The target is a WYL domain-containing protein from Bacillaceae, possibly just one domain of it. The site centers on a β-strand and the neighboring strands and loops, and the binder is a nanobody.

Target sequence: MVKQLEKARKEKRPIEIIYVKKDNAVSQRTILVYGVTDTYIKAYCLKKKQPRIFKLDSILAASFVKKTYPLYA

Starting nanobody: DVQLVESGGGLVQPGGSLRLSCAASGRISSNYMTGWFRQAPGKAREFVVAITWGGRTFDAVSLEGRFTISRDNAKNTVYLQINSLRPEDTAVYYCASLRYYPNDYDHKEPSKSYWGQGTLVTVSS

This is the structural model for those sequences.
């Protein structure tokens, strides 16, 4: 996880994360990572066009942006 | 309320395969994703894989594609296929259904999650 997020930061590549909040709600976030710490990442949310901090422990999955997914939702 | 019941756990040899099932007692709303977490003894619970109502899947990168999720809507059941089993895969596997937002979305509404009681998978020669 951390290695992939640090690669995304260094390469300035968009990455998709699956993030869980305290109420167990899950969201997909497309982000540009600009900081990685032991407990948090600092990122820019591409869709909301604003910076945000994400807890590392709450990131379930991360993958580099892919060209094709069926978008039924 | 929806109840999730896992089955299919057991003792398997390294290199083997196993299929876990997660049966739901009722309809899960289309704005939920259903998937699998696991917890090995002495370790934190970790995400394995999930599927959305629309069929999109997410998997933990560290699992190298050995874990495949599928869904049978007629049976209200989600399956986890585990291939090339390793001793490190020994864990209790939990089925969960979580409220899912496909967009970068902050909301104020509380959301309910559903968790099974788990099924034990032991990989040992």
């Amino acid at each position: 996880m951390v290695k992939q997020l640090e690669k995304a930061r260094k390469e300035k590549r968009p990455i998709e994360i699956i993030y869980v909040k305290k109420d167990n709600a899950v969201s997909q976030r497309t982000i540009l990572v600009y900081g990685v710490t032991d407990t948090y990442i600092k990122a820019y949310c591409l869709k909301k066009k604003q910076p945000r901090i994400f807890k590392l422990d709450s990131i379930l999955a991360a993958s580099f942006v892919k060209k094709t997914y069926p978008l039924y939702a | 309320d929806v109840q999730l019941v896992e089955s299919g756990g057991g003792l398997v040899q390294p290199g083997g395969s196993l299929r876990l099932s997660c049966a739901a007692s009722g309809r899960i709303s289309s704005n939920y994703m259903t998937g699998w977490f696991r917890q090995a003894p002495g370790k934190a619970r970790e995400f394995v894989v999930a599927i959305t109502w629309g069929g999109r899947t997410f998997d933990a990168v560290s699992l190298e594609g050995r874990f495949t999720i599928s869904r049978d809507n007629a049976k209200n059941t989600v399956y986890l296929q585990i291939n090339s089993l390793r001793p490190e895969d020994t864990a209790v596997y939990y089925c969960a259904s979580l409220r899912y937002y496909p967009n970068d979305y902050d909301h104020k509404e509380p959301s309910k999650s559903y968790w099974g009681q788990g099924t034990l998978v032991t990989v040992s020669s």

All structures and outcomes here come from prediction, and none has been measured. Numbering runs sequentially along each chain and follows no antibody scheme.

In the starting design, the first baseline, CDR3 pairs its backbone with target Val26 and Gln28 and reaches target Arg29 and Arg52. CDR2 meets target Glu16 and Ile18.

## Round 1: Arg56→Trp, Pro110→His

Binder Arg56 forms a salt bridge with target Glu16 and a hydrogen bond to Gln28, while Pro110 grazes target Asp23. The variant ranks worse. Trp56 rests on target Pro70 instead, and His110 remains peripheral. Losing the charge pair is the likely cost, though neither change is isolated.

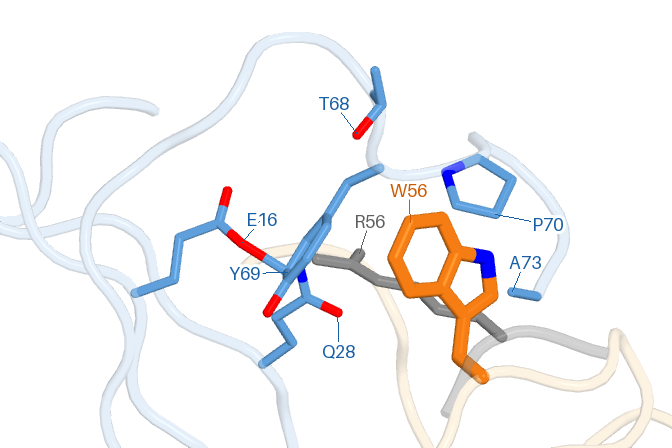
Arg56→Trp near target Glu16, Gln28 and Pro70, with the old side chain gray, the new one orange and target residues blue. The close-ups each come from a single predicted structure, whose polar contacts are dashed; the text counts only contacts that most of the models share.

## Round 2: Tyr101→Lys, Asp104→Trp

Binder Tyr101 pairs backbones with target Val26 and Gln28 and lies against Ser27. Asp104 bonds to the target Gln28 backbone, salt-bridges Arg29 and touches Cys45 and Lys48. Together the changes are predicted to diminish binding sharply. No reliable binding mode emerges, perhaps because added charge and bulk disturb the strand pairing.

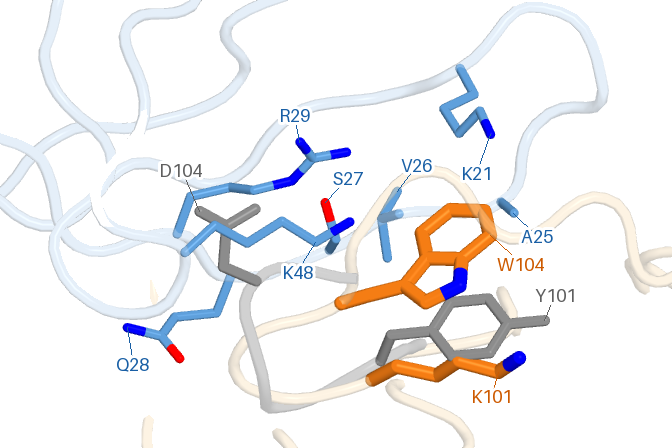
Tyr101→Lys and Asp104→Trp beside target Val26, Ser27, Gln28 and Arg29.

## Round 3: Asp104→Pro, Ser111→Ala

Binder Asp104 again gives way, along with Ser111, which brushes target Asp23 and Ala25. The ranking is about the same, and the baseline stays. Pro104 touches only target Arg29, and binder Asp106 loses both its salt bridges. Ala111 gains a backbone hydrogen bond to target Asp23 and packing on Ala25, which may compensate.

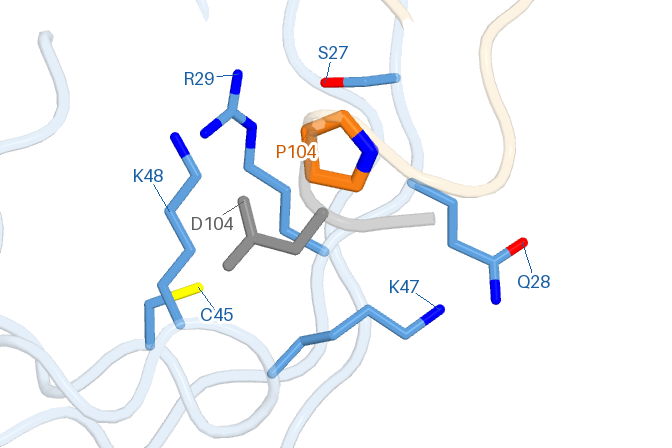
Asp104→Pro near target Gln28, Arg29 and Lys48.

## Round 4: Asp104→Ser, Tyr105→Pro

These changes remove binder Asp104's bridge to target Arg29 and Tyr105's faint contact with target Ser27 and Arg29. By the score, the variant is level with the baseline, which stays. Ser104 still packs against target Arg29 and Lys48, and Pro105 hardly engages. An acid at 104 appears dispensable here.

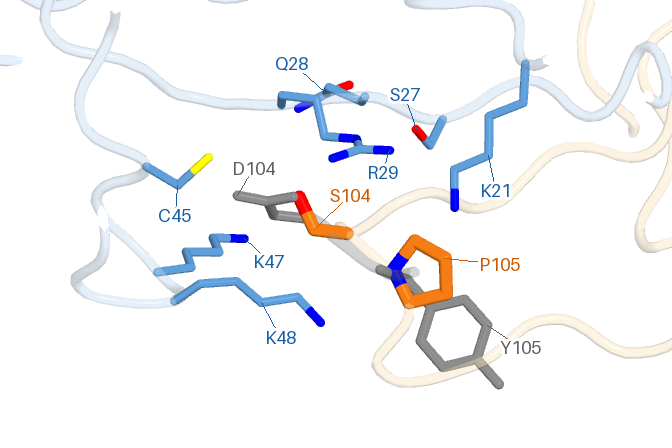
Asp104→Ser and Tyr105→Pro near target Ser27, Arg29 and Lys48.

## Round 5: Phe58→Tyr, His107→Pro

Binder Phe58 sits against target Ile18, and His107 against target Ala25. The pair ranks better and becomes the baseline. Tyr58 keeps the packing, and its hydroxyl adds a hydrogen bond to target Glu16. Pro107 touches target Ala25 and Lys21, bonding to the latter through its backbone. Either gain could outweigh the hydrogen bonds that binder Arg56 and Tyr100 lose to target Gln28.

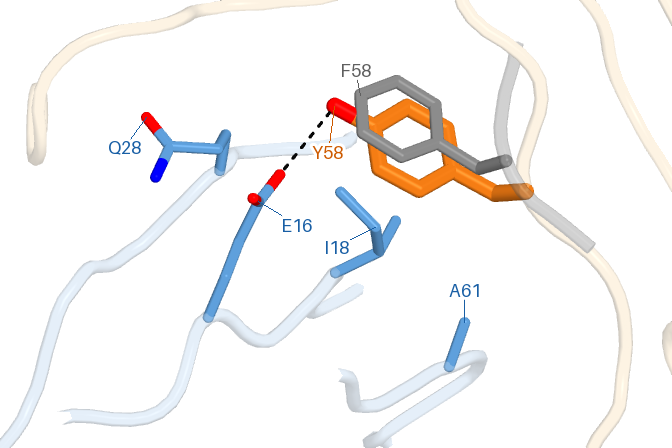
Phe58→Tyr beside target Glu16 and Ile18.

## Round 6: Thr52→Ile

Binder Thr52, in CDR2, has no lasting contact with the target. The change is predicted to boost binding and is carried forward. Ile52 makes no steady contact either, although binder Ser113 gains packing and a hydrogen bond with target Asn24. The effect may be indirect, through the binder's own packing.

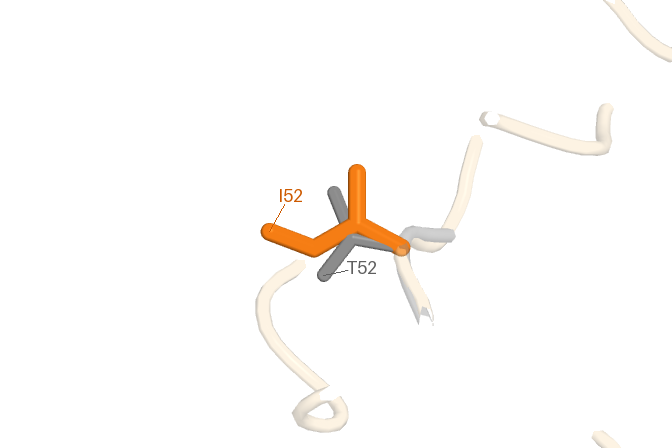
Thr52→Ile, with no target residue close enough to draw.

## Round 7: Tyr100→Arg, Asn103→Ala, Tyr105→Phe

Binder Tyr100 rests on target Gln28, Asn103 hydrogen-bonds to target Gln28 and Lys47, and Tyr105 makes only glancing contacts. The variant is far inferior by the score, and its placement becomes uncertain. Losing the ring at 100 or the amide at 103 seems a likelier cause than losing a peripheral hydroxyl.

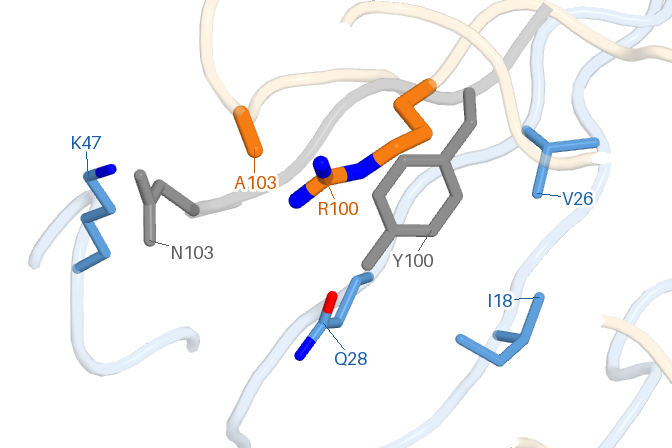
Tyr100→Arg and Asn103→Ala near target Val26, Gln28 and Lys47.

## Round 8: Asp59→Arg, Tyr105→Glu, Ser111→Asn

Binder Asp59 grazes target Ala61, Tyr105 skims target Ser27, Arg29 and Lys48, and Ser111 touches target Ala25. The result is superior by the score, so all three changes join the baseline.

Asn111 spans target Asn24 and Ala25. Arg59 and Glu105 remain marginal contacts, though an acid may suit the nearby positive charges. Binder Met33 gains target Ile18 and binder Val61 gains target Met1 and Ala62, while bonds to target Lys21 disappear. The credit cannot be divided from this round.

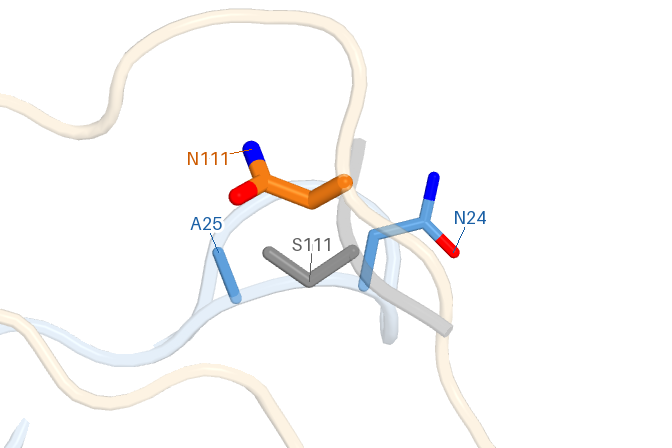
Ser111→Asn beside target Asn24 and Ala25.

## Round 9: Tyr58→Arg, Arg59→Gly

Binder Tyr58 engages target Glu16 and Ile18, while Arg59 is just within reach of target Ala61. This design ranks far worse. Arg58 bridges to target Glu16 and still touches Ile18, but binder Arg56 loses its own bridge and Met33 leaves target Ile18. The arginines may compete for one acid, and glycine may loosen the backbone.

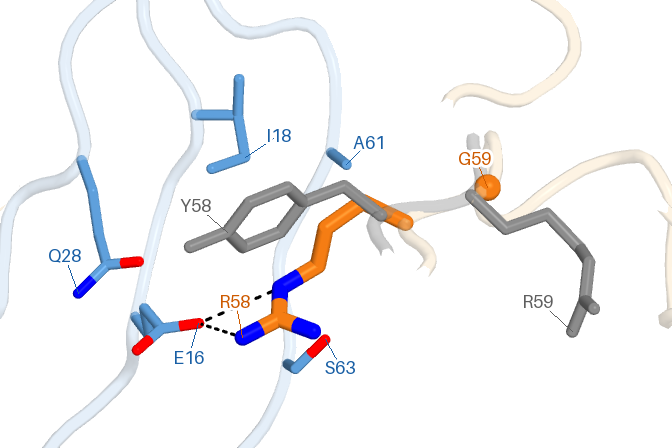
Tyr58→Arg and Arg59→Gly near target Glu16, Ile18 and Ala61.

## Round 10: Arg99→Lys, Asn103→Tyr, Ser113→Asp

Binder Arg99 pairs backbones with target Val26, Asn103 bonds to target Gln28 and Lys47, and Ser113 touches target Asn24. Predicted binding is greatly diminished. Lys99 keeps the pairing, and Asp113 adds a hydrogen bond to target Asn24. However, Tyr103 drops the bond to target Lys47, and binder Asp104 loses bonds to the backbone of target Leu46 and Lys48. The larger ring may fit that loop poorly.

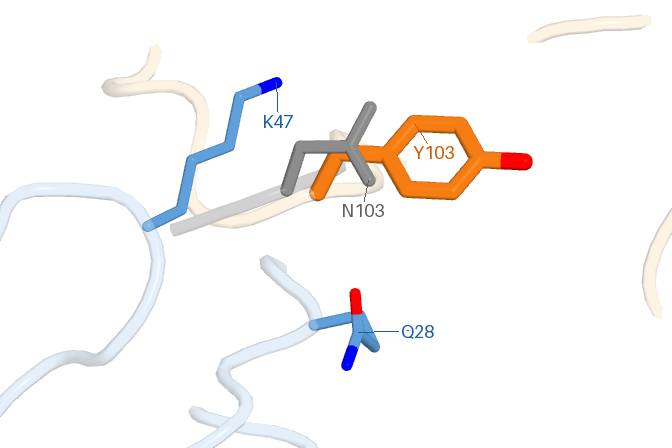
Asn103→Tyr near target Gln28 and Lys47.

## Round 11: Arg99→Tyr, Pro107→Ser

Binder Arg99 holds target Val26 through its backbone, and Pro107 lies on target Ala25 and Ser27. The variant ranks much worse. Tyr99 preserves the backbone bond, but Ser107 only brushes target Lys21, and binder Leu98 and Asp104 lose contacts too. Proline's packing and rigidity may help organize CDR3, although Tyr99 could also contribute to the drop.

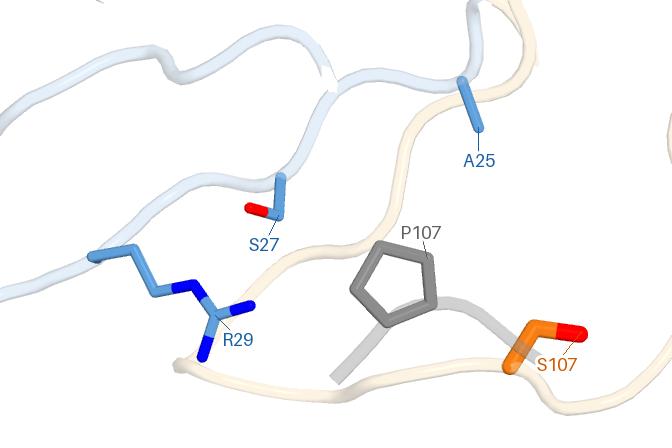
Pro107→Ser near target Ala25, Ser27 and Arg29.

## Round 12: Tyr101→Thr

Binder Tyr101 covers target Ala25 and Ser27 while pairing with Val26 and Gln28. Threonine is inferior by the score. The backbone bonds survive, but the side-chain packing goes, and binder Leu98, Tyr100 and Pro107 each lose a contact. The large ring probably fills space above these small target residues and supports its neighbors.

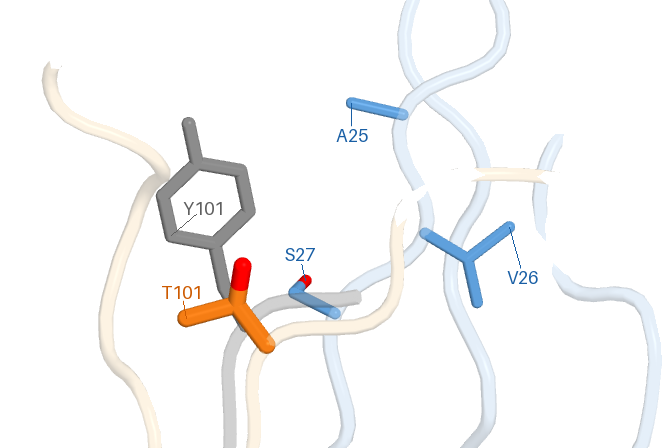
Tyr101→Thr beside target Ala25, Val26 and Ser27.

## Round 13: Tyr58→Phe, Glu105→Tyr

Both binder positions revert, from a Tyr58 bonded to target Glu16 and a Glu105 lying loosely by target Arg29 and Lys48. The combination is predicted to diminish binding greatly. Phe58 retains target Ile18 but cannot bond to Glu16, and Tyr105 scarcely touches the target. Binder Met33 and Val61 also lose packing. Regained hydrogen bonds to target Gln28 apparently do not compensate.

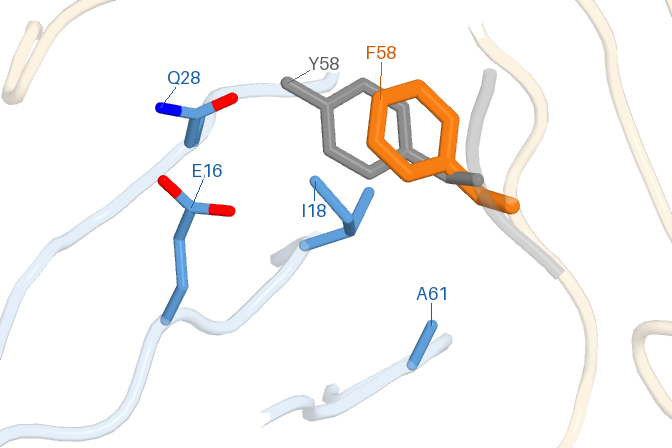
Tyr58→Phe near target Glu16, Ile18 and Gln28.

## Round 14: Tyr58→Phe

Here the only change removes the binder hydroxyl that meets target Glu16. The design ranks worse. Phe58 still sits on target Ile18, but the hydrogen bond is gone and binder Met33, Leu98 and Asp104 shed contacts. The hydroxyl therefore seems useful in itself. The larger drop in round 13 suggests that Glu105 helps too, possibly through charge attraction.

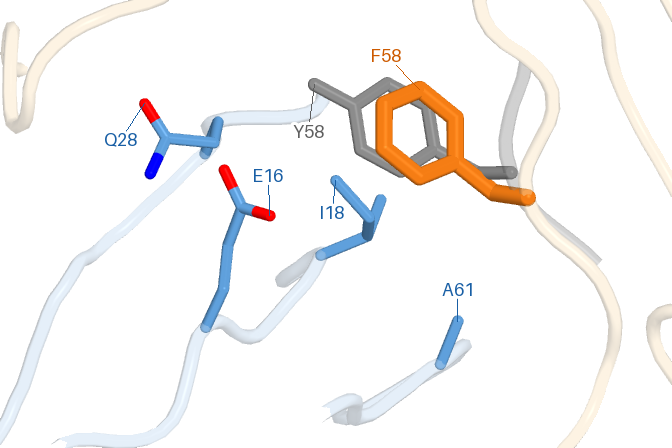
Tyr58→Phe beside target Glu16 and Ile18.

## Round 15: Met33→Leu, Tyr58→Phe, Glu105→Tyr

Round 13's reversions are joined by a change at binder Met33, which spans target Ile18 and Val26. By the score, the result is far inferior to the baseline. Leu33 only grazes target Val26, Phe58 again lacks its hydrogen bond, and binder Asn103 loses contacts. The reversions already cause a large drop, so leucine's share is unclear.

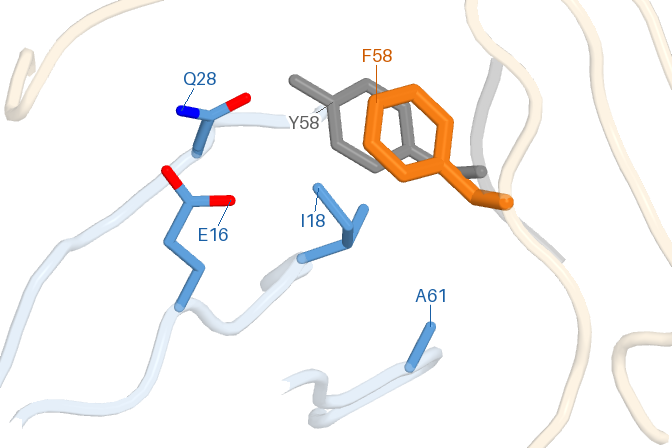
Tyr58→Phe near target Glu16, Ile18 and Ala61.

## Round 16: Arg56→Lys, Arg99→Lys

Binder Arg56 bridges to target Glu16, and Arg99 pairs backbones with target Val26. Predicted binding is essentially unchanged, and the baseline stays. Both lysines keep these interactions, suggesting that either basic residue serves. Round 10's drop thus more likely comes from its other changes.

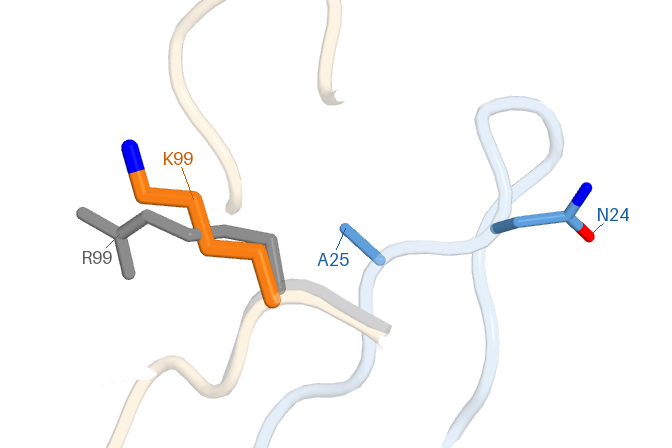
Arg99→Lys near target Asn24 and Ala25.

## Round 17: Leu98→Trp, Asp106→Asn

Binder Leu98 nestles against target Asn24 and Val26, while Asp106 forms salt bridges with target Arg29 and Arg52. The pair ranks far worse, with no dependable docking. Tryptophan may crowd the strand, and asparagine lacks the charge for those bridges. Round 3 tolerates their loss, so they may not be the whole explanation.

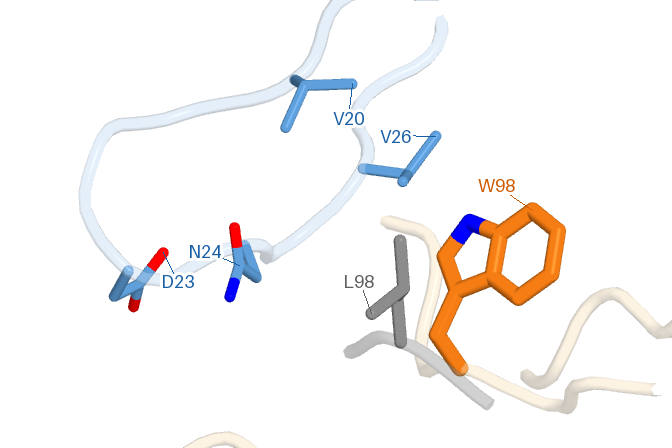
Leu98→Trp near target Val20, Asn24 and Val26.

## Round 18: Met33→Trp

Binder Met33, in CDR1, meets the hydrophobic target residues Ile18 and Val26. The change is predicted to diminish binding. Trp33 keeps both contacts and adds target Leu60, so the contacts do not explain the result. A flexible methionine may simply fit more easily than a rigid ring.

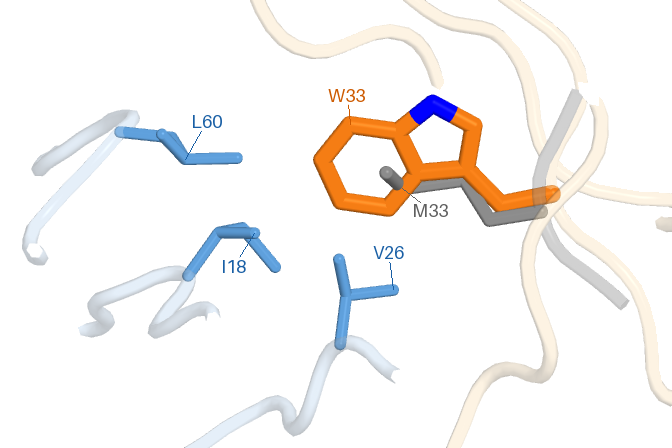
Met33→Trp among target Ile18, Val26 and Leu60.

## Round 19: Arg59→Met, Tyr101→His

Binder Arg59 brushes target Ala61, and Tyr101 covers target Ala25 and Ser27. The variant is far inferior by the score. Met59 stays peripheral. His101 keeps the backbone pairing but loses the packing, and binder Asn103 loses its bond to target Lys47. As with threonine, a smaller side chain seems inadequate, though Met59 may add to the cost.

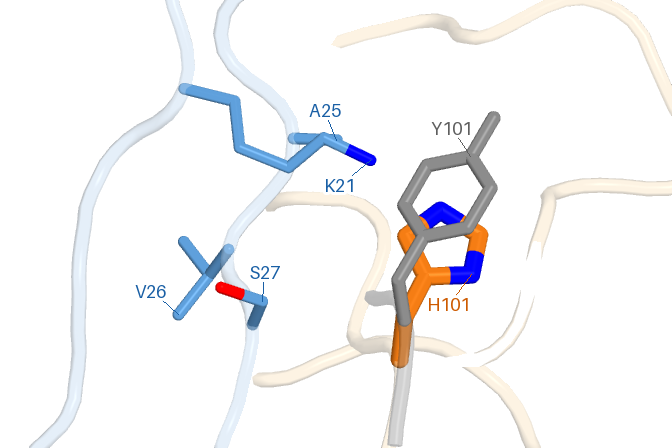
Tyr101→His beside target Ala25, Val26 and Ser27.

## What the predictions favor

The best design comes from round 8 and ranks far better than the start, with a confidently predicted interface. It carries Thr52→Ile, Phe58→Tyr, Asp59→Arg, Tyr105→Glu, His107→Pro and Ser111→Asn.

Final nanobody: DVQLVESGGGLVQPGGSLRLSCAASGRISSNYMTGWFRQAPGKAREFVVAIIWGGRTYRAVSLEGRFTISRDNAKNTVYLQINSLRPEDTAVYYCASLRYYPNDEDPKEPNKSYWGQGTLVTVSS

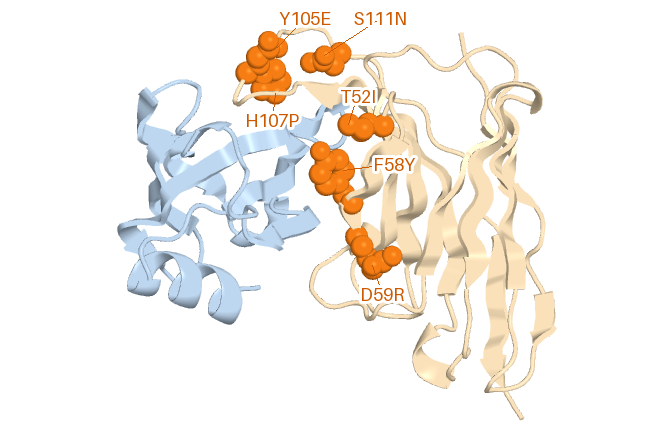
The final complex, with the target pale blue, the binder pale orange and side chains that differ from the start as orange spheres.

The predictions favor a CDR3 that pairs backbones with target Val26 and Gln28 and also covers that strand with side chains. Binder Tyr101 has the clearest support, while evidence for Leu98, Tyr100, Asn103 and Pro107 comes from combined changes.

Target Glu16 is best met by a basic residue at binder 56 and a tyrosine at 58, whose ring also covers target Ile18. Binder Met33 suits the hydrophobic patch, and Ile52 helps without steady contact. Near target Arg29, Lys48 and Arg52, the best design offers acids at binder 104 to 106, though 104 tolerates serine or proline alongside other changes.

The predictions argue against shrinking binder 101, removing the hydroxyl at 58 or placing tryptophan at 33. Less directly, they discourage arginine at 58, a return to tyrosine at 105, and bulky rings at 56, 98, 103 or 104.